User: Which surface of this Vibrio peptidyl-prolyl cis-trans isomerase does the 66-residue minibinder cover?
Target: MKVHYHGELLDGTVFDSSVERGEPISFGLNQVIKGWQEGVQLMVVGEKTRFYIPSNLGYGKNGTGPIPPSAVLIFDVELLAIE
Starting binder: DKELNRLVELMNEYIQKALQKAKGDKKKELRYRKLYVAYQRELGKAKSVKEFKEIVERFKEALKAQ

The predicted pose of the binder on its target:
């Protein structure tokens, strides 16, 4: 699947964004959390959806880089193509 | 933001409890996961904390109706 995504913490901190980089990404469904797998499968090409990801479905208690422990994530995802 | 965090985690708690109760019943697990995804999409459309809370409560009730 090919998407543009934009990830923020609840306080508005951007931690990752293909939109800001100007390049969409391609990924396999098995490379993302289960909530995303089912959610993205229901999207149509051209659709934008905002996901609120609980910490256990994101980066968990440990966090990663700019993402603190136990963080809820906001992802805006635009489905560009089903590959 | 503190209330949104609480509501997101609460919705996650609801789905985790439902999936635990359905353990071993793959059809029921699939129904619960589909409900969770549908209500996640509703959350993405919410424009206020009040709407967010209402969606989470509706999700709880939808799980009970299964």

Advisor: It covers a patch of strand, loop and short helices. Binder helix 1 lies along target Y52, P54, S55, N56 and V72, helix 2 reaches E38, G39, L42, E47, Y52 and L57, and helix 3 touches Y52. All structures and binding effects here are computed from a model's assessment of the interface, not measured. Each step is compared with the baseline, the best design so far.

User: Where does the binder replacement Q40Y stand relative to the baseline?

Advisor: Behind it, in the prediction. Binder Q40, in helix 2, hydrogen-bonds to the backbone of target Y52. Tyrosine removes that amide and needs more room, which may be the trouble, but the variant has no reliable placement to inspect.

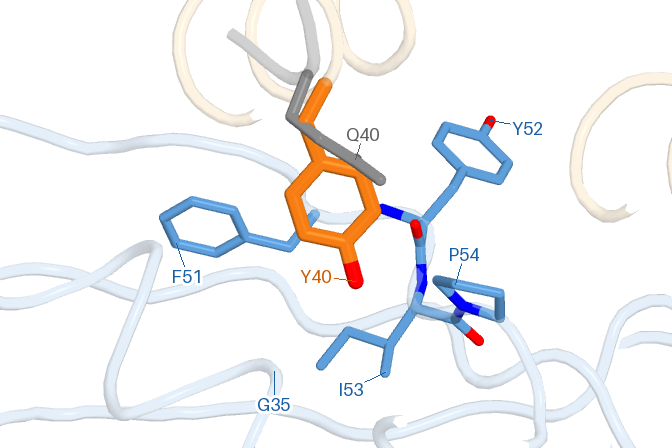
Q40Y near target G35, F51 and Y52, with the old side chain gray, the new one orange and target residues blue. Dashes in these pictures mark polar contacts in a single prediction; the text counts only contacts that most of the models share.

User: Describe how the N12E variant binds.

Advisor: It is predicted to bind more weakly. Binder N12, in helix 1, rests on target P54 and hydrogen-bonds to N56. Glutamate is longer and charged, perhaps a poor match there, though the model cannot dock this variant with confidence.

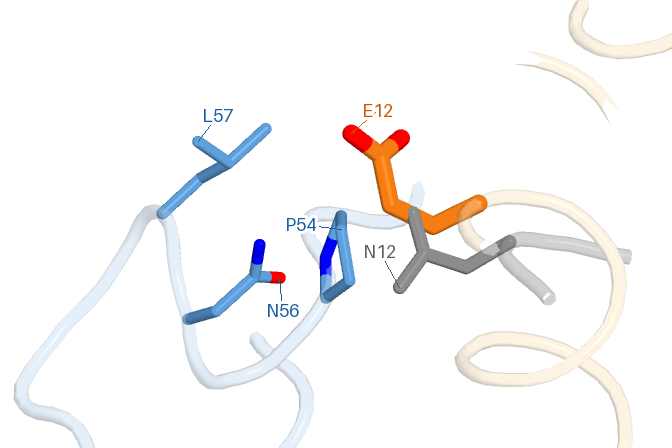
N12E beside target P54, N56 and L57.

User: Is V8P tolerated without loss of affinity?

Advisor: No, much predicted affinity is lost. Binder V8 nestles against target Y52, P54 and V72. Proline lacks the backbone NH that a helix needs, so it plausibly distorts helix 1. No dependable bound arrangement emerges.

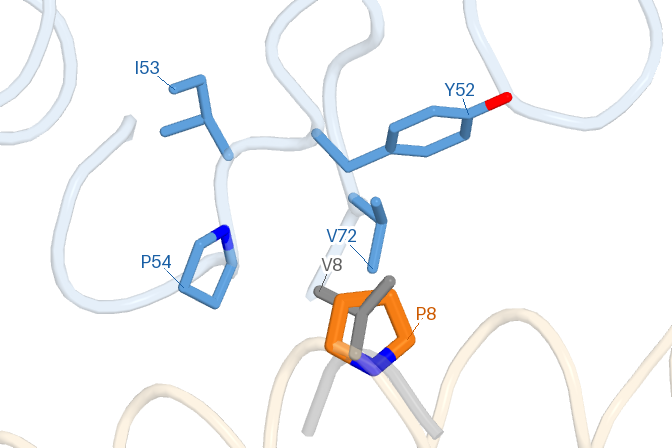
V8P among target Y52, P54 and V72.

User: Would you expect N12E and Q40Y together to loosen the binder's hold?

Advisor: Yes, the modelled hold loosens greatly, more than with either alone. The pair removes the side chains that hydrogen-bond to target N56 and the Y52 backbone. The penalties seem to accumulate, although the new contacts are too uncertain to describe.

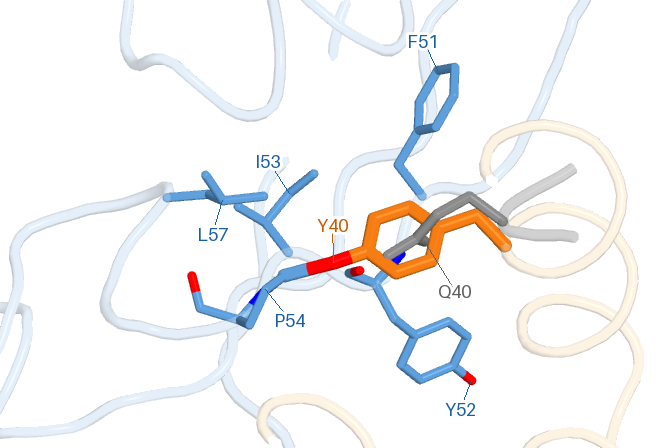
Q40Y in the double variant, near target F51, Y52 and L57.

User: Suppose V8Y were introduced. What would happen to binding?

Advisor: It is expected to weaken sharply, with no trustworthy placement. Tyrosine is easier on a helix than proline but probably too large for the space between target Y52, P54 and V72. Both results suggest that valine offers a useful mix of compactness and helix compatibility.

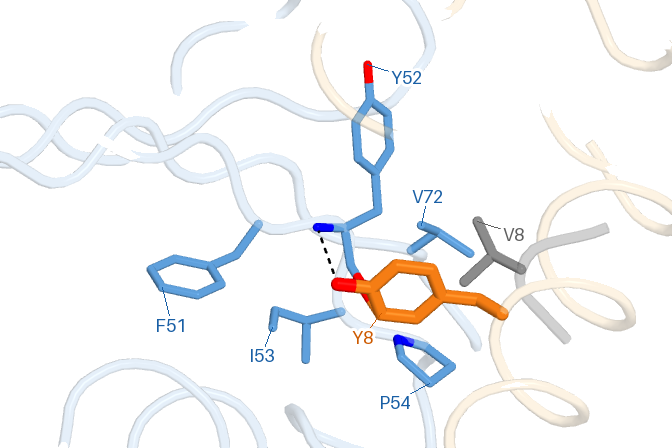
V8Y against target Y52, P54 and V72.

User: Where does a variant with N5H and I15K stand?

Advisor: Far ahead in predicted binding, so it becomes the baseline. In helix 1, binder N5 touches only target V72, whereas the histidine ring also reaches L10. Binder L4 gains contact with L10 too. Binder I15 has no consistent partner, but lysine forms a salt bridge with target E38. Wider packing and charge pairing could both help, and this step cannot separate them.

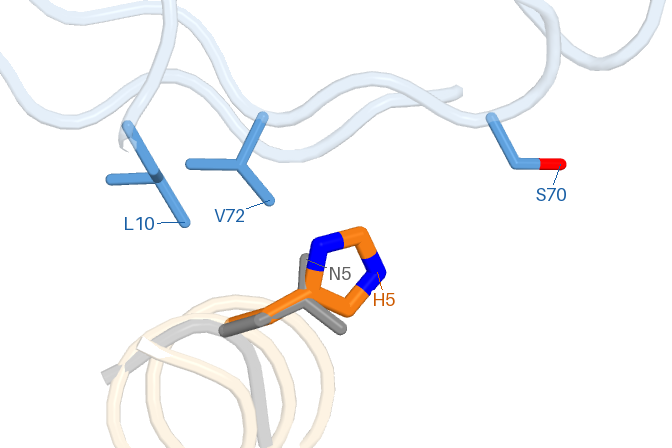
N5H beside target L10, S70 and V72.

User: Describe how the variant with R41K and G44S binds.

Advisor: More weakly than the baseline, by prediction. In helix 2, lysine keeps the salt bridge that binder R41 makes with target E47. Binder G44 only grazes target R50 and Y52, while serine presses on R50. Binder L43 gains target Y52, and binder V37 loses target E38. That could reflect a shift of the helix, but neither replacement can be singled out here.

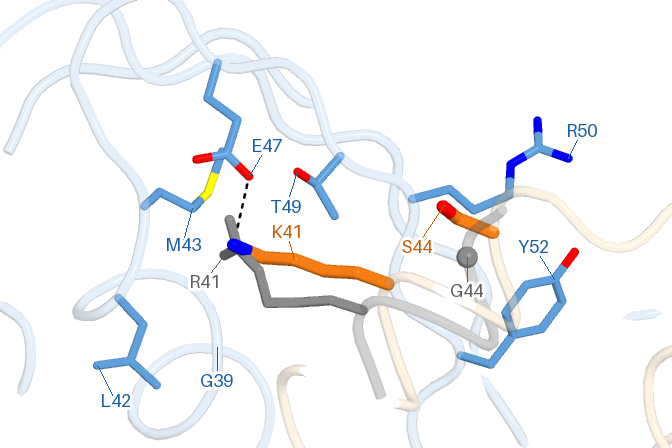
R41K and G44S near target E47, R50 and Y52.

User: Is L43G tolerated without loss of affinity?

Advisor: Yes, predicted affinity is about unchanged. Binder L43, in helix 2, merely brushes target Y52, as does glycine, so the side chain apparently adds little to the interface. The baseline keeps leucine.

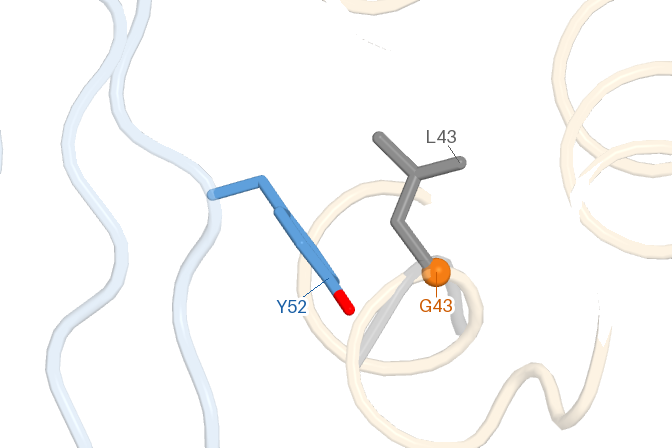
L43G next to target Y52.

User: Would you expect E9V with R41Y to loosen the hold?

Advisor: Yes, it loosens greatly in the model. Binder E9, in helix 1, lies against target P54 and V72 and hydrogen-bonds to both the side chain and backbone of S55. Valine, short and nonpolar, keeps none of these contacts reliably. At binder position 41, tyrosine trades the salt bridge to target E47 for contact with T49. Losing the glutamate's network is a plausible cause, but the two effects are entangled.

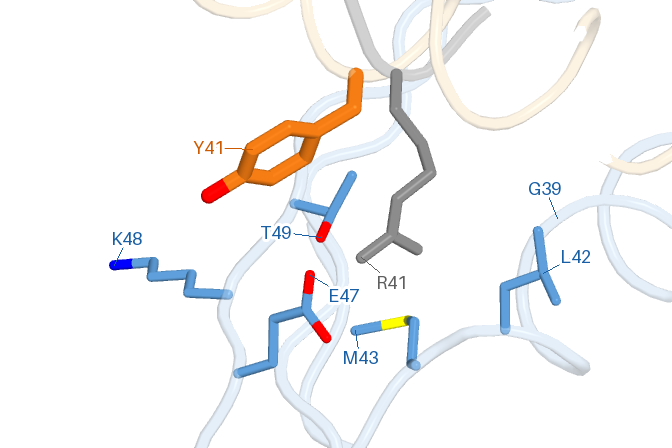
R41Y near target L42, E47 and T49.

User: Suppose Q16S were introduced. What would happen?

Advisor: Little change in binding is predicted. Binder Q16, in helix 1, hardly reaches target N56, and the shorter serine has no lasting contact, so there seems little to lose. Glutamine stays.

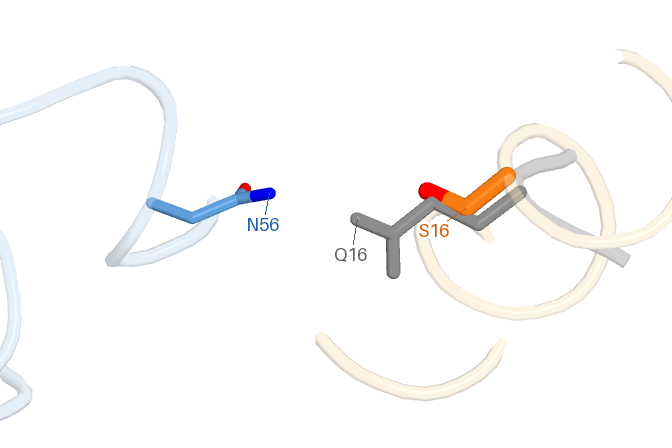
Q16S near target N56.

User: Where does Q40Y combined with R41F stand?

Advisor: Ahead in the prediction, and both replacements join the baseline. Binder Q40 by now only skims target R50, Y52, I53 and P54. Tyrosine instead lies against G35, E38 and F51 and hydrogen-bonds to the G35 backbone. Phenylalanine at binder position 41 gives up the salt bridge to target E47 but contacts G39, L42, M43, T49 and F51, a largely nonpolar surface suited to a ring. Binder K15 and V37 both lose target E38.

Burying the two rings may outweigh those losses. Q40Y alone sets the starting design back, so its effect appears to depend on context, whether R41F or the helix 1 replacements. R41F is not tested alone.

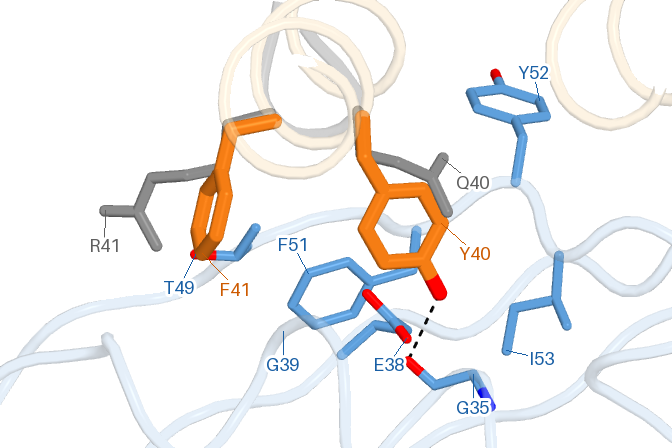
Q40Y and R41F against target G35, E38, G39, T49 and F51.

User: Describe how the variant with G44S alone binds.

Advisor: It is predicted to bind much more weakly. Serine again meets target R50, which binder G44 scarcely touches, and binder Y40 picks up target G39. Added contacts need not be favorable: both variants carrying this serine fall behind, suggesting that helix 2 passes too close to the target strand for even a small side chain.

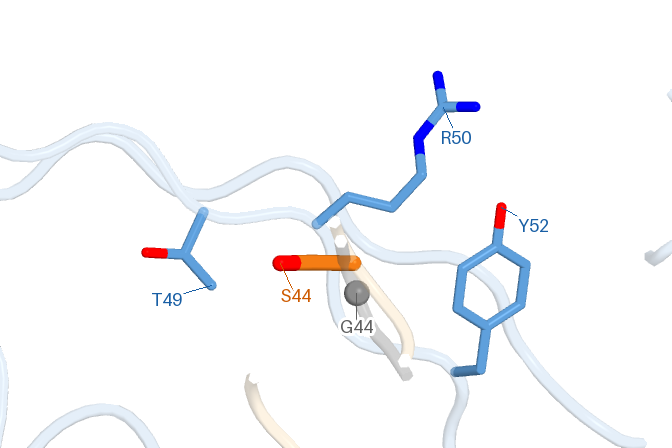
G44S facing target T49, R50 and Y52.

User: Is Y36Q tolerated without loss of affinity?

Advisor: No, computed affinity falls steeply. Binder Y36, in helix 2, leans on target L57. Glutamine lacks a broad ring to cover that nonpolar side chain, which may explain the loss, though the variant's position on the target is uncertain.

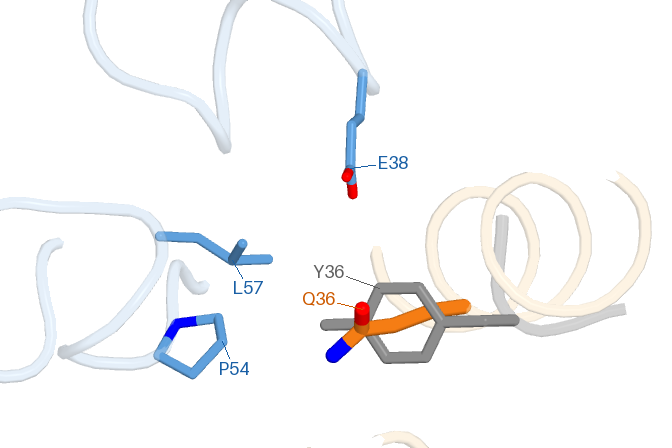
Y36Q near target E38, P54 and L57.

User: Would you expect H5F to loosen the hold?

Advisor: Yes, the predicted hold loosens. In the current baseline, binder H5 touches target L10 and V72 and also hydrogen-bonds to the S70 backbone. Phenylalanine keeps the packing but has no ring nitrogen for that bond, the likely reason it falls short.

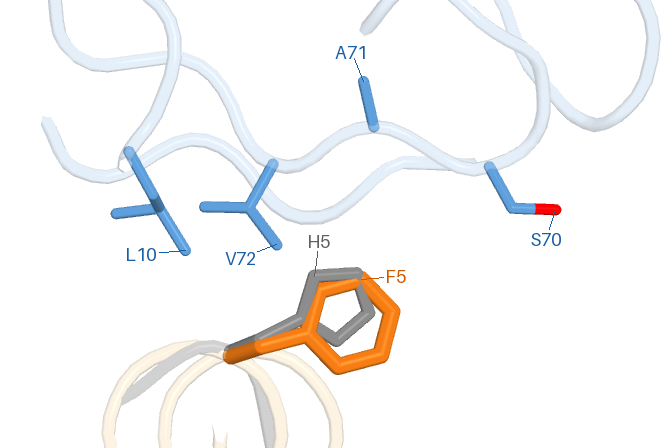
H5F beside target L10, S70 and V72.

User: Suppose N12Y were introduced. What would happen?

Advisor: Binding is predicted to improve, making this the new baseline. Binder N12 touches target P54 and hydrogen-bonds to N56. Tyrosine forgoes that bond but spreads across P54, N56 and L57. Given the earlier setback with glutamate, the site seems to reward a broad, uncharged ring more than a negative charge.

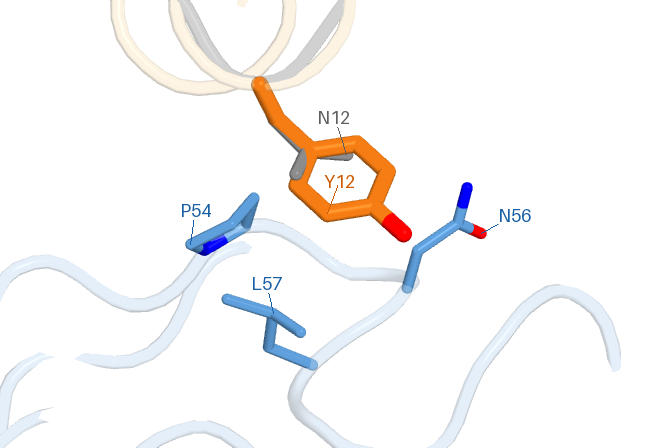
N12Y across target P54, N56 and L57.

User: Where does D1E stand relative to the baseline?

Advisor: Behind it in predicted binding, so aspartate stays. At the binder's N-terminus, outside helix 1, both acids make only glancing contact with target L10. The contacts do not explain the difference.

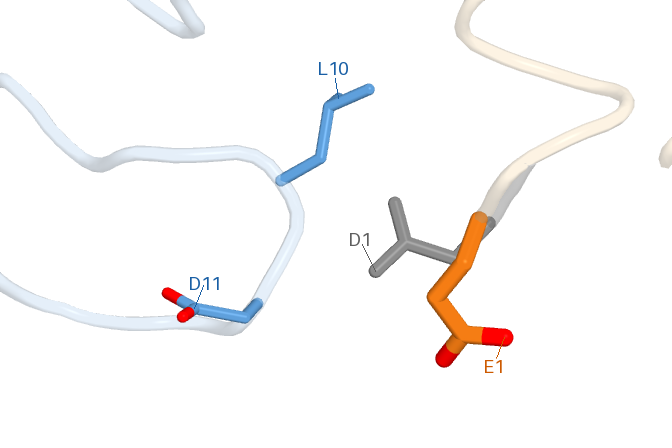
D1E near target L10 and D11.

User: Which design is best overall, and what does this target want from a binder?

Advisor: The best carries N5H, N12Y, I15K, Q40Y and R41F. Its predicted binding is far better than that of the starting design, and its interface is modelled with confidence.
Final binder: DKELHRLVELMYEYKQKALQKAKGDKKKELRYRKLYVAYYFELGKAKSVKEFKEIVERFKEALKAQ

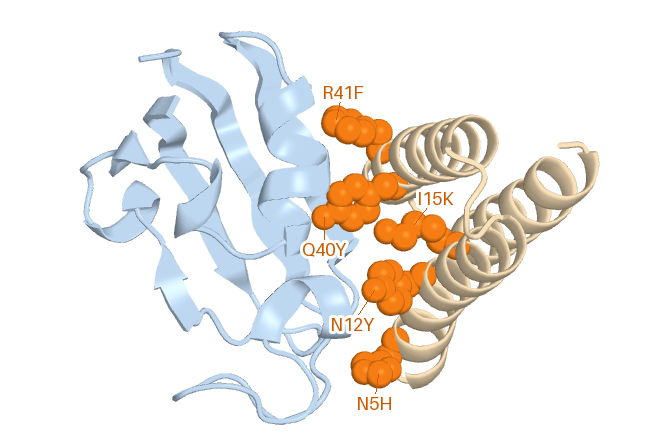
The final complex, with the target pale blue, the binder pale orange and side chains that differ from the start as orange spheres.

On binder helix 1, the predictions favor a ring that can hydrogen-bond at position 5, where histidine covers target L10 and V72 and reaches the S70 backbone. They favor compact valine at 8, against target Y52, P54 and V72, and tyrosine at 12, across P54, N56 and L57. Glutamate at 9 looks worth keeping for its bonds to target S55, although it is never replaced alone.

On helix 2, they favor tyrosine at 36 over target L57, tyrosine at 40 and phenylalanine at 41 as a pair spanning target G35, G39, L42, M43 and F51, and glycine at 44. Binder L4 and F52 add packing against target Y52 but are untested. Binder positions 16 and 43 accept the smaller residues tried, and K15 ends without a steady contact.

The predictions argue against proline or tyrosine at binder position 8, glutamate at 1 or 12, phenylalanine at 5, glutamine at 36 and serine at 44. Overall, they favor well-fitted rings and hydrogen bonds to the target's backbone, even at the cost of salt bridges.